User: A methionine on one of the target's loops lies against the binder's first helix. What is this target, and what are the starting sequences?

Advisor: It is a response regulator from Alcaligenaceae, possibly just one domain of it, facing two helices of a 94-residue minibinder.

Target: MYKVLLIEDDSFKALNIREFICKVIETAVFDEVGSLVDAIDRVNSSVYDLIMVDMAIPSHQSLPGGGAPMSLLSGGLEILLELKALGRKDPCVVVTQFHEVEVSGVHYPVRDAAAAISALIDCEVLECIEYSEENEAWKTAIAKIIK

Starting binder: GRREILIRIGEKLIELSLRAIIEKLKAGGLSEEEDRELKRFLRAPHSFYVLLEENPEPDEDDLEEYVQEFIDFLRAMGVSEEEIEEVIEGAAAQ

Co-folded model of the target and the binder:
């Protein structure tokens, strides 16, 4: 069984990623969360074969009568720091819709970001992937990681 | 109102805290004491977000306690009082 945590608040994007990974790995099982609150809870309760992190996720879910969520462009960073604090080395993939990943005011091209983040935070970021609805490049990138 | 200002301050102090951690990591890493402070600290943003999720009108005293906890962490990470005040003032003015 190949256990995946998918941290993504865009349900269409999440579905696309999940469907693709399930085609490549038939035994893939997903925990899907759309907020930083839920992601931190899952990281603290389970260990994963792969953690997929969208860097731009809301802090919490918006419920009727609840406070308005803030979209945190560095939300994925907090998840990576949580993994560091737990001493975890779960393989991570950062997903972004941009050609760069920003870490504390420094912009890294997507192709350089994984090594930079891994060295900086002492966590295992295998790759940073640019996701686009308009091409299949992200699928090729994911397939190389999980082969 | 004051509640909304306190929420914005809390969010900005969390952002500053994350940047302070990254700056420490760039500078050669966290000391054993700083690492323990990081572990303790990371519970505070999570519970702050839970408070916001569960309460349409969070108690101002609770918000002030979180703001103070974030300030205490920033001090432990060596962030100057001047920089902390600049972030608070900037968040309050939004």
């Amino acid at each position: 069984m190949y256990k995946v945590l998918l941290i993504e608040d865009d349900s269409f994007k999440a579905l696309n990623i999940r469907e693709f990974i399930c085609k490549v790995i038939e035994t893939a099982v997903f925990d899907e969360v759309g907020s930083l609150v839920d992601a931190i809870d899952r990281v603290n309760s389970s260990v994963y074969d792969l953690i997929m992190v969208d860097m731009a996720i809301p802090s919490h879910q918006s419920l009727p009568g609840g406070g308005a969520p803030m979209s945190l462009l560095s939300g994925g960073l907090e998840i990576l720091l949580e993994l560091k604090a737990l001493g975890r080395k779960d393989p991570c993939v950062v997903v972004t819709q941009f050609h760069e990943v920003e870490v504390s005011g420094v912009h890294y091209p997507v192709r350089d970001a994984a090594a930079a983040i891994s060295a900086l935070i002492d966590c295992e970021v295998l790759e940073c992937i640019e996701y686009s609805e308009e091409n299949e490049a992200w699928k090729t990138a994911i397939a190389k990681i999980i082969k | 109102g004051r509640r909304e200002i306190l929420i914005r301050i809390g969010e900005k102090l969390i952002e500053l805290s994350l940047r302070a951690i990254i700056e420490k990591l760039k500078a050669g890493g966290l000391s054993e004491e700083e690492d323990r402070e990081l572990k303790r600290f990371l519970r505070a943003p999570h519970s702050f977000y839970v408070l916001l999720e569960e309460n349409p009108e969070p108690d101002e005293d609770d918000l002030e306690e979180y703001v103070q906890e974030f300030i205490d962490f920033l001090r432990a990470m060596g962030v100057s009082e001047e920089e902390i005040e600049e972030v608070i003032e900037g968040a309050a003015a939004q």

That methionine is the target's M70. Every structure and binding outcome here is predicted rather than measured. Each variant is compared with the incumbent, the best design so far.

User: Is the E11R variant a stronger or weaker binder than the incumbent?

Advisor: Much weaker, by prediction. The binder's E11, in helix 1, rests against target M70, and with arginine there the complex has no reliable pose. A longer, oppositely charged side chain may be a poor match for this loop.

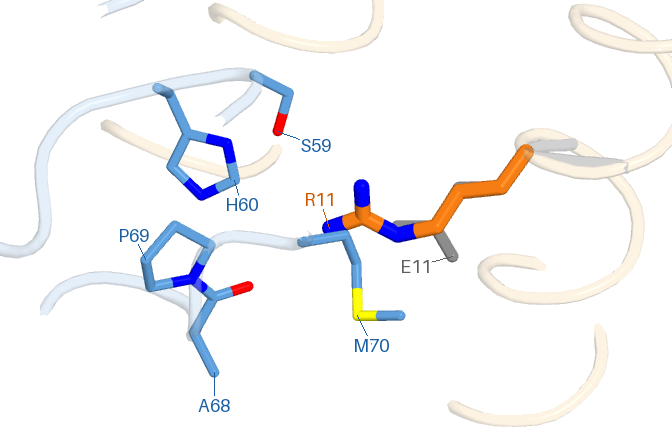
E11R laid onto the earlier design's pose near target S59, H60, A68, P69 and M70, with the old side chain gray, the new one orange and target residues blue. In every panel, a dashed line is a polar contact in that particular model; the description keeps to bonds found in a majority of the models.

User: If L25I goes into the binder, is the complex more or less stable?

Advisor: Less stable, as modelled. In helix 1, L25 lies against target L120 and I121. Isoleucine meets target K84 instead, and the binder's I22 loses target V103. Both side chains are hydrophobic, so the cost probably comes from shape: isoleucine branches closer to the backbone.

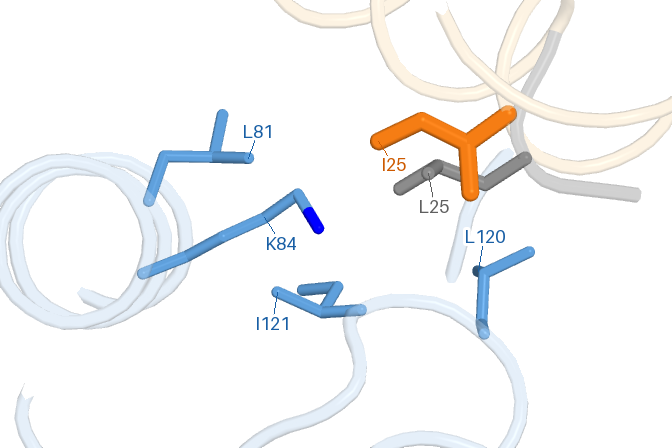
L25I beside target L81, K84, L120 and I121.

User: Where does K39H land relative to the incumbent?

Advisor: Below it in the predictions. Histidine touches target A85 from helix 2, just as lysine does, and the binder even adds contacts from L42 to target L81 and from E53 to target Q61. The contacts don't explain the drop.

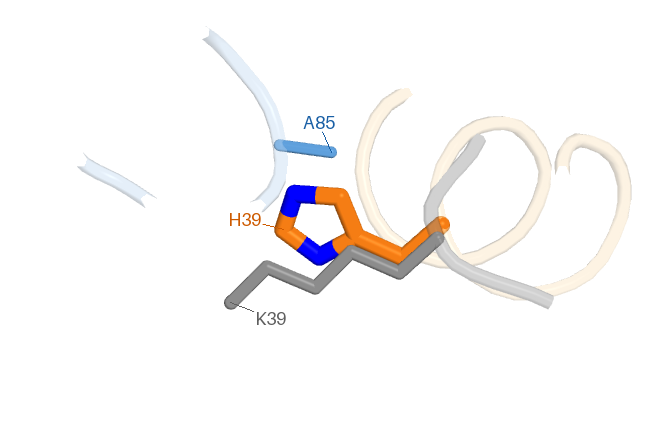
K39H beside target A85.

User: Does H46I bind more tightly or more loosely?

Advisor: It is predicted to bind far more loosely. H46, in helix 2, nestles against target V37 and I40 and hydrogen-bonds to target D41 and the V37 backbone. The isoleucine variant has no dependable pose. Its side chain cannot hydrogen-bond, which suggests that this spot needs polar groups as well as bulk.

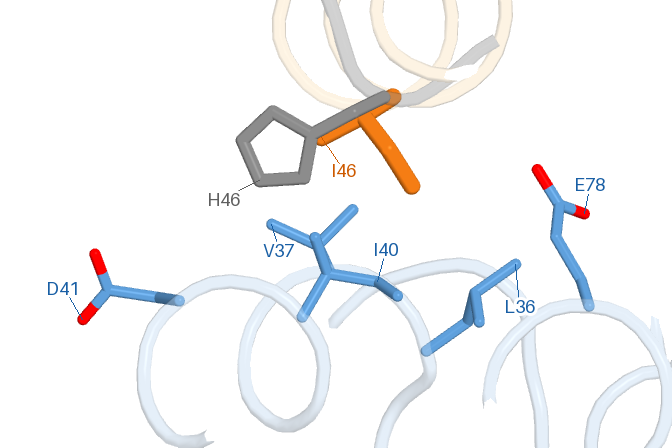
H46I among target L36, V37, I40, D41 and E78.

User: Say E53Y goes in. Gain, loss or no real change?

Advisor: A large predicted loss. E53, further along helix 2, leans on target H60 and hydrogen-bonds to the backbone of target Q61. With tyrosine, no clear binding arrangement emerges. A rigid ring may be unable to stand in for the carboxylate at this loop.

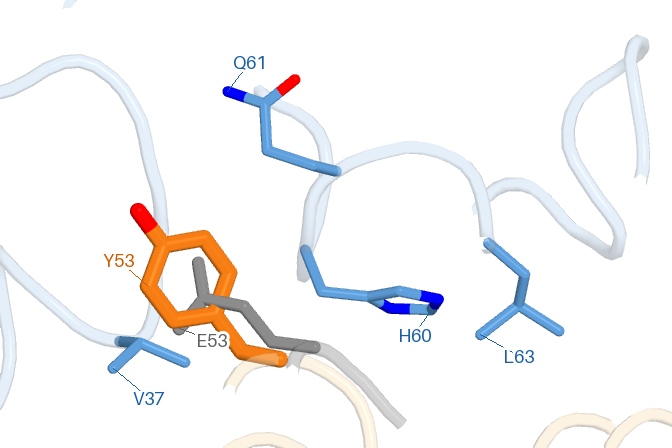
E53Y near target V37, H60, Q61 and L63.

User: Does E53R make a stronger or a weaker binder?

Advisor: A weaker one, computationally, though less so than tyrosine. Arginine keeps the contact with target H60 and forms a salt bridge with target D38, but the hydrogen bond to target Q61 is gone. Neither replacement accepts a hydrogen bond as well as glutamate, which may matter more here than a new charge pair.

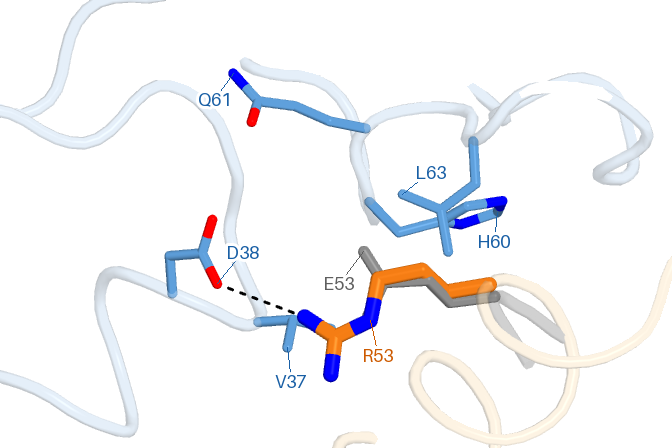
E53R near target V37, D38, H60, Q61 and L63.

User: With I21M, is the complex more or less stable?

Advisor: Far less stable in the prediction. I21, in helix 1, sits against target L81, which methionine only grazes. The binder's I22 also loses target V103, although E23 gains a hydrogen bond to target S104. Compact isoleucine seems to fill this spot better than a flexible chain.

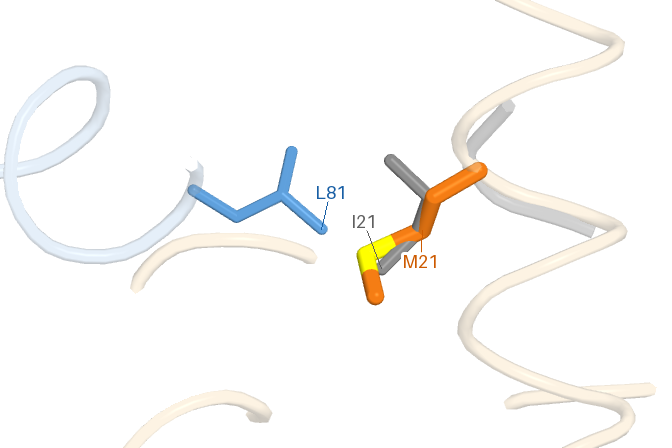
I21M beside target L81.

User: How does L25V rank against the incumbent?

Advisor: It is predicted to fall far below. Leucine reaches target L120 and I121, whereas the valine variant cannot be placed with confidence. Valine branches early like isoleucine and is smaller still, so the two results point to a need for leucine's reach.

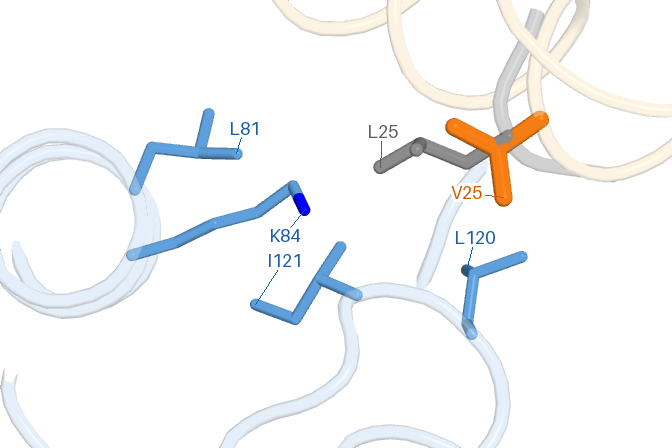
L25V beside target L81, K84, L120 and I121.

User: Is binding tighter or looser with L38F?

Advisor: Tighter, as computed. L38, in helix 2, has no lasting contact with the target. Phenylalanine lies across target L81, K84 and A85, and the binder's L25 picks up K84 too. The larger ring probably bridges a gap to nonpolar surface that leucine leaves uncovered. This variant becomes the incumbent.

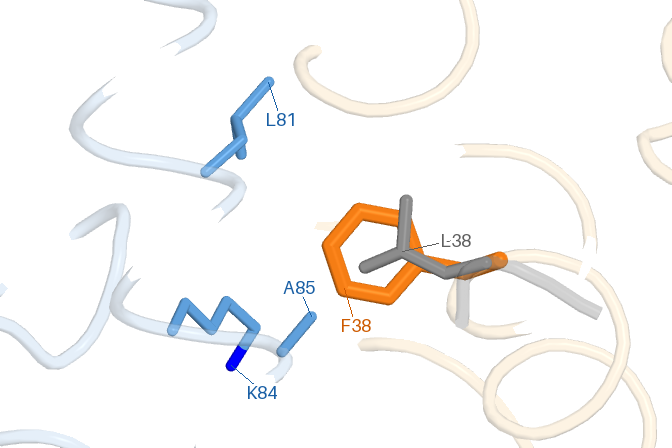
L38F beside target L81, K84 and A85.

User: Now suppose F38T. Gain or loss?

Advisor: A large loss, by prediction. Threonine gives up the ring's hold on target L81, K84 and A85. The binder's L42 gains L81, but its R43 loses a salt bridge with target E82. As with leucine, the side chain appears too small to reach this patch. F38 stays.

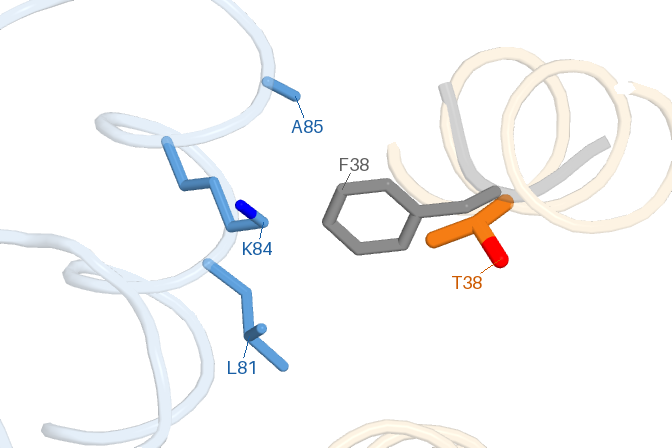
F38T beside target L81, K84 and A85.

User: Is Y49F a stronger binder or a weaker one?

Advisor: Weaker, as modelled. Y49, in helix 2, packs against target L36, V37 and S59 and hydrogen-bonds to target E78. Phenylalanine keeps that packing and adds target L72, but has no hydroxyl for E78. The binder's I22 also loses target V103, and F38 loses target K84. The hydroxyl is the only chemical difference, so its hydrogen bond likely matters.

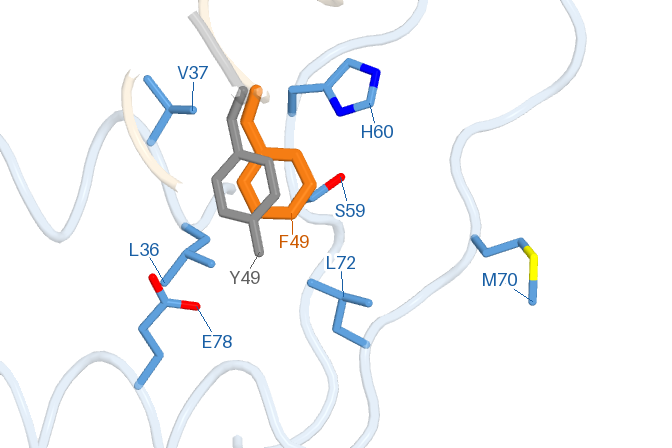
Y49F among target L36, V37, S59, H60, M70, L72 and E78.

User: Would I22S+L52M make the complex more or less stable?

Advisor: Much less stable, the prediction says. I22, in helix 1, fits among target L77, V103, S104, L120 and I121, while L52, in helix 2, touches target H60. The variant has no trustworthy pose. Small, polar serine in a mostly hydrophobic pocket is a plausible cause, but neither edit is tested alone.

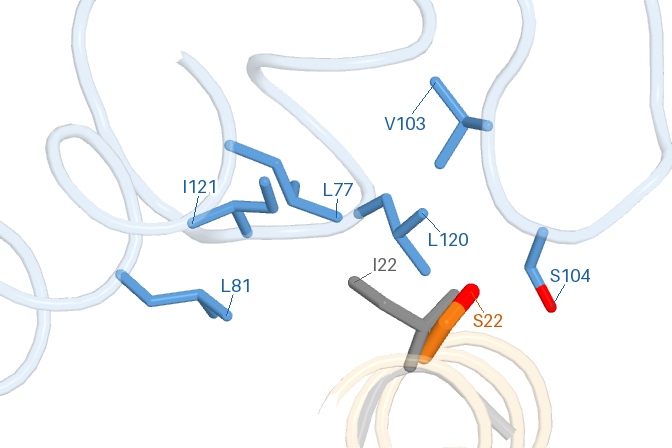
I22S laid onto the earlier design's pose, among target L77, L81, V103, S104, L120 and I121.

User: Does L25R land above or below the incumbent?

Advisor: Far below, by computation. In the incumbent, L25 contacts target K84 and L120; with arginine, the pose becomes uncertain. A positive charge probably sits badly between a lysine and a leucine. Taken with isoleucine and valine, this suggests that the position needs both leucine's shape and its nonpolar character.

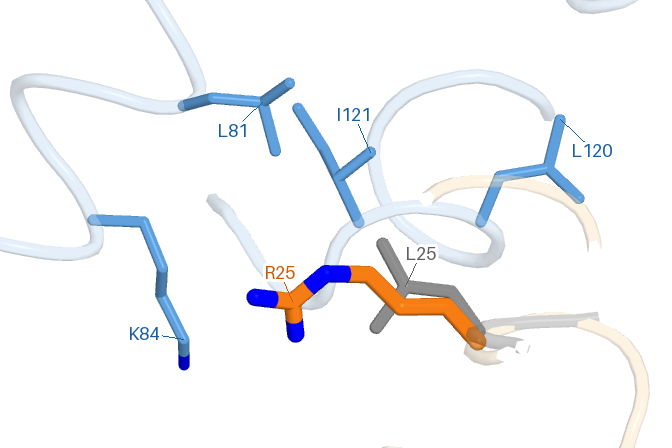
L25R beside target L81, K84, L120 and I121.

User: Does P45A tighten or loosen binding?

Advisor: It tightens predicted binding. Proline and alanine both just brush target E78, and the binder's F38 loses target K84, so the contacts don't account for the gain. The position lies within helix 2, where alanine restores the backbone hydrogen-bond donor that proline lacks, perhaps steadying the helix. P45A joins L38F in the incumbent.

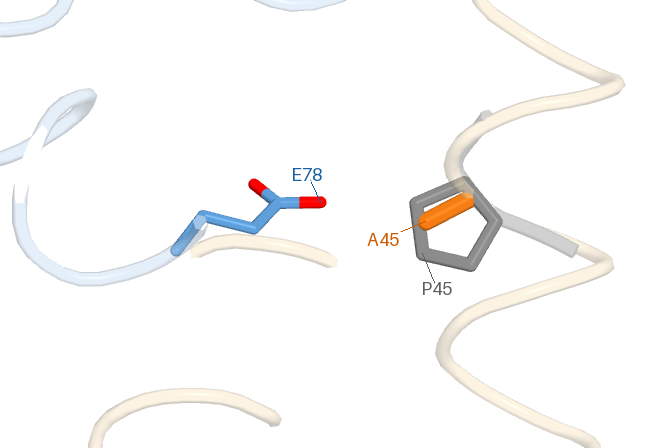
P45A beside target E78.

User: Say L42F is added. Gain, loss or neither?

Advisor: A large computed loss. L42, in helix 2, only skims target L81, E82 and A85. Phenylalanine presses on target E78 and L81, but the binder's F38, one turn away, loses L81. The two rings may be competing for the same surface.

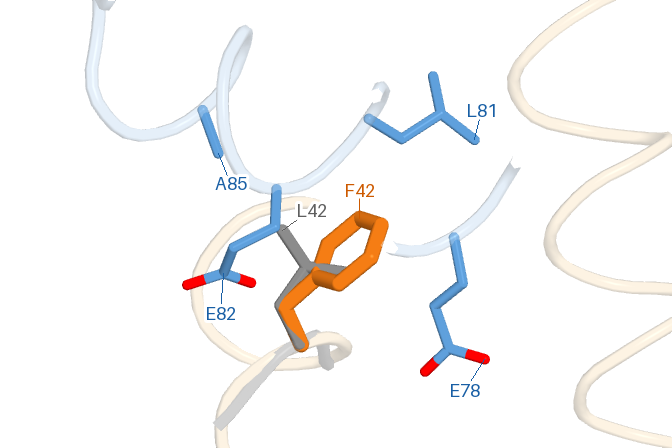
L42F near target E78, L81, E82 and A85.

User: Is L18I+F48T a stronger or weaker binder than the incumbent?

Advisor: Stronger, as predicted. In helix 1, L18 touches target E78, and isoleucine adds target S74. In helix 2, F48 has no consistent target contact, and threonine lightly touches target M70. Elsewhere, the binder's I7 and I14 settle onto M70, and its E11 hydrogen-bonds to the backbone of target S71. In exchange, I22 loses target L77, and H46 loses both its packing and its hydrogen bond with target V37.

Helix 1 seems to sit more closely against the methionine's loop, though neither edit can be credited separately. Both are carried forward.

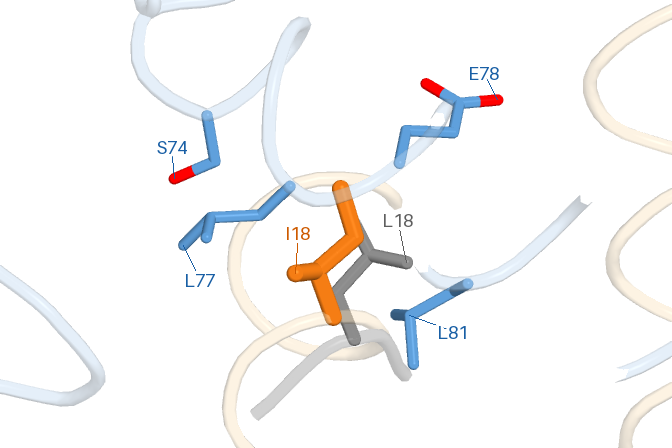
L18I beside target S74, L77, E78 and L81.

User: Which design comes out best overall?

Advisor: The one carrying L18I+L38F+P45A+F48T. It is predicted to bind far better than the starting design, and its interface is modelled with confidence.

Final binder: GRREILIRIGEKLIELSIRAIIEKLKAGGLSEEEDREFKRFLRAAHSTYVLLEENPEPDEDDLEEYVQEFIDFLRAMGVSEEEIEEVIEGAAAQ

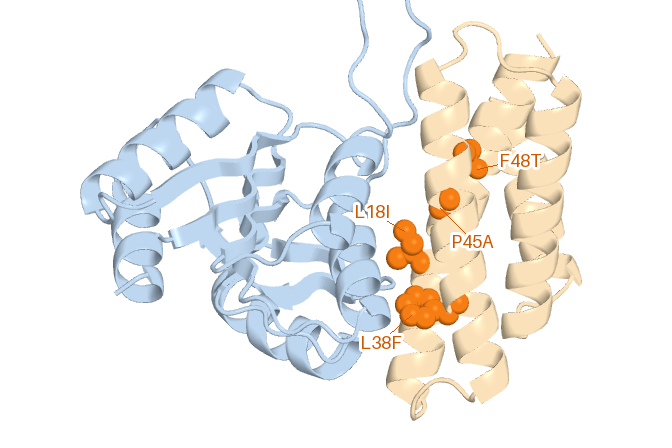
The whole final complex, with the target pale blue, the binder pale orange and side chains that differ from the start as orange spheres.

User: What does this target want from a binder?

Advisor: The predictions favor well-fitted hydrophobic side chains along helix 1: I21 on target L81, I22 on target V103 and S104, and L25 on target K84 and L120. Earlier in that helix, I7, E11 and I14 gather around target M70, with glutamate preferred to arginine at 11. The binder's E15 hydrogen-bonds to target L73 and S74, though no variant tests it.

On helix 2, they favor an aromatic ring at 38, over target L81 and A85, and alanine over proline at 45. The favored polar contacts run from H46 to target D41 and from the Y49 hydroxyl to target E78, and the final design also keeps the salt bridge from R43 to target E82. Lysine is preferred to histidine at 39, and glutamate to arginine or tyrosine at 53, even though E53 ends up near the like charge of target D38. I18 and T48 are supported only as a pair.

The predictions argue against early branching or positive charge at 25, methionine at 21, a small side chain at 38, a second ring at 42, and removing the hydrogen-bonding groups at 46 or 49. An extra contact is not enough by itself: several variants gain one and still have weaker predicted binding.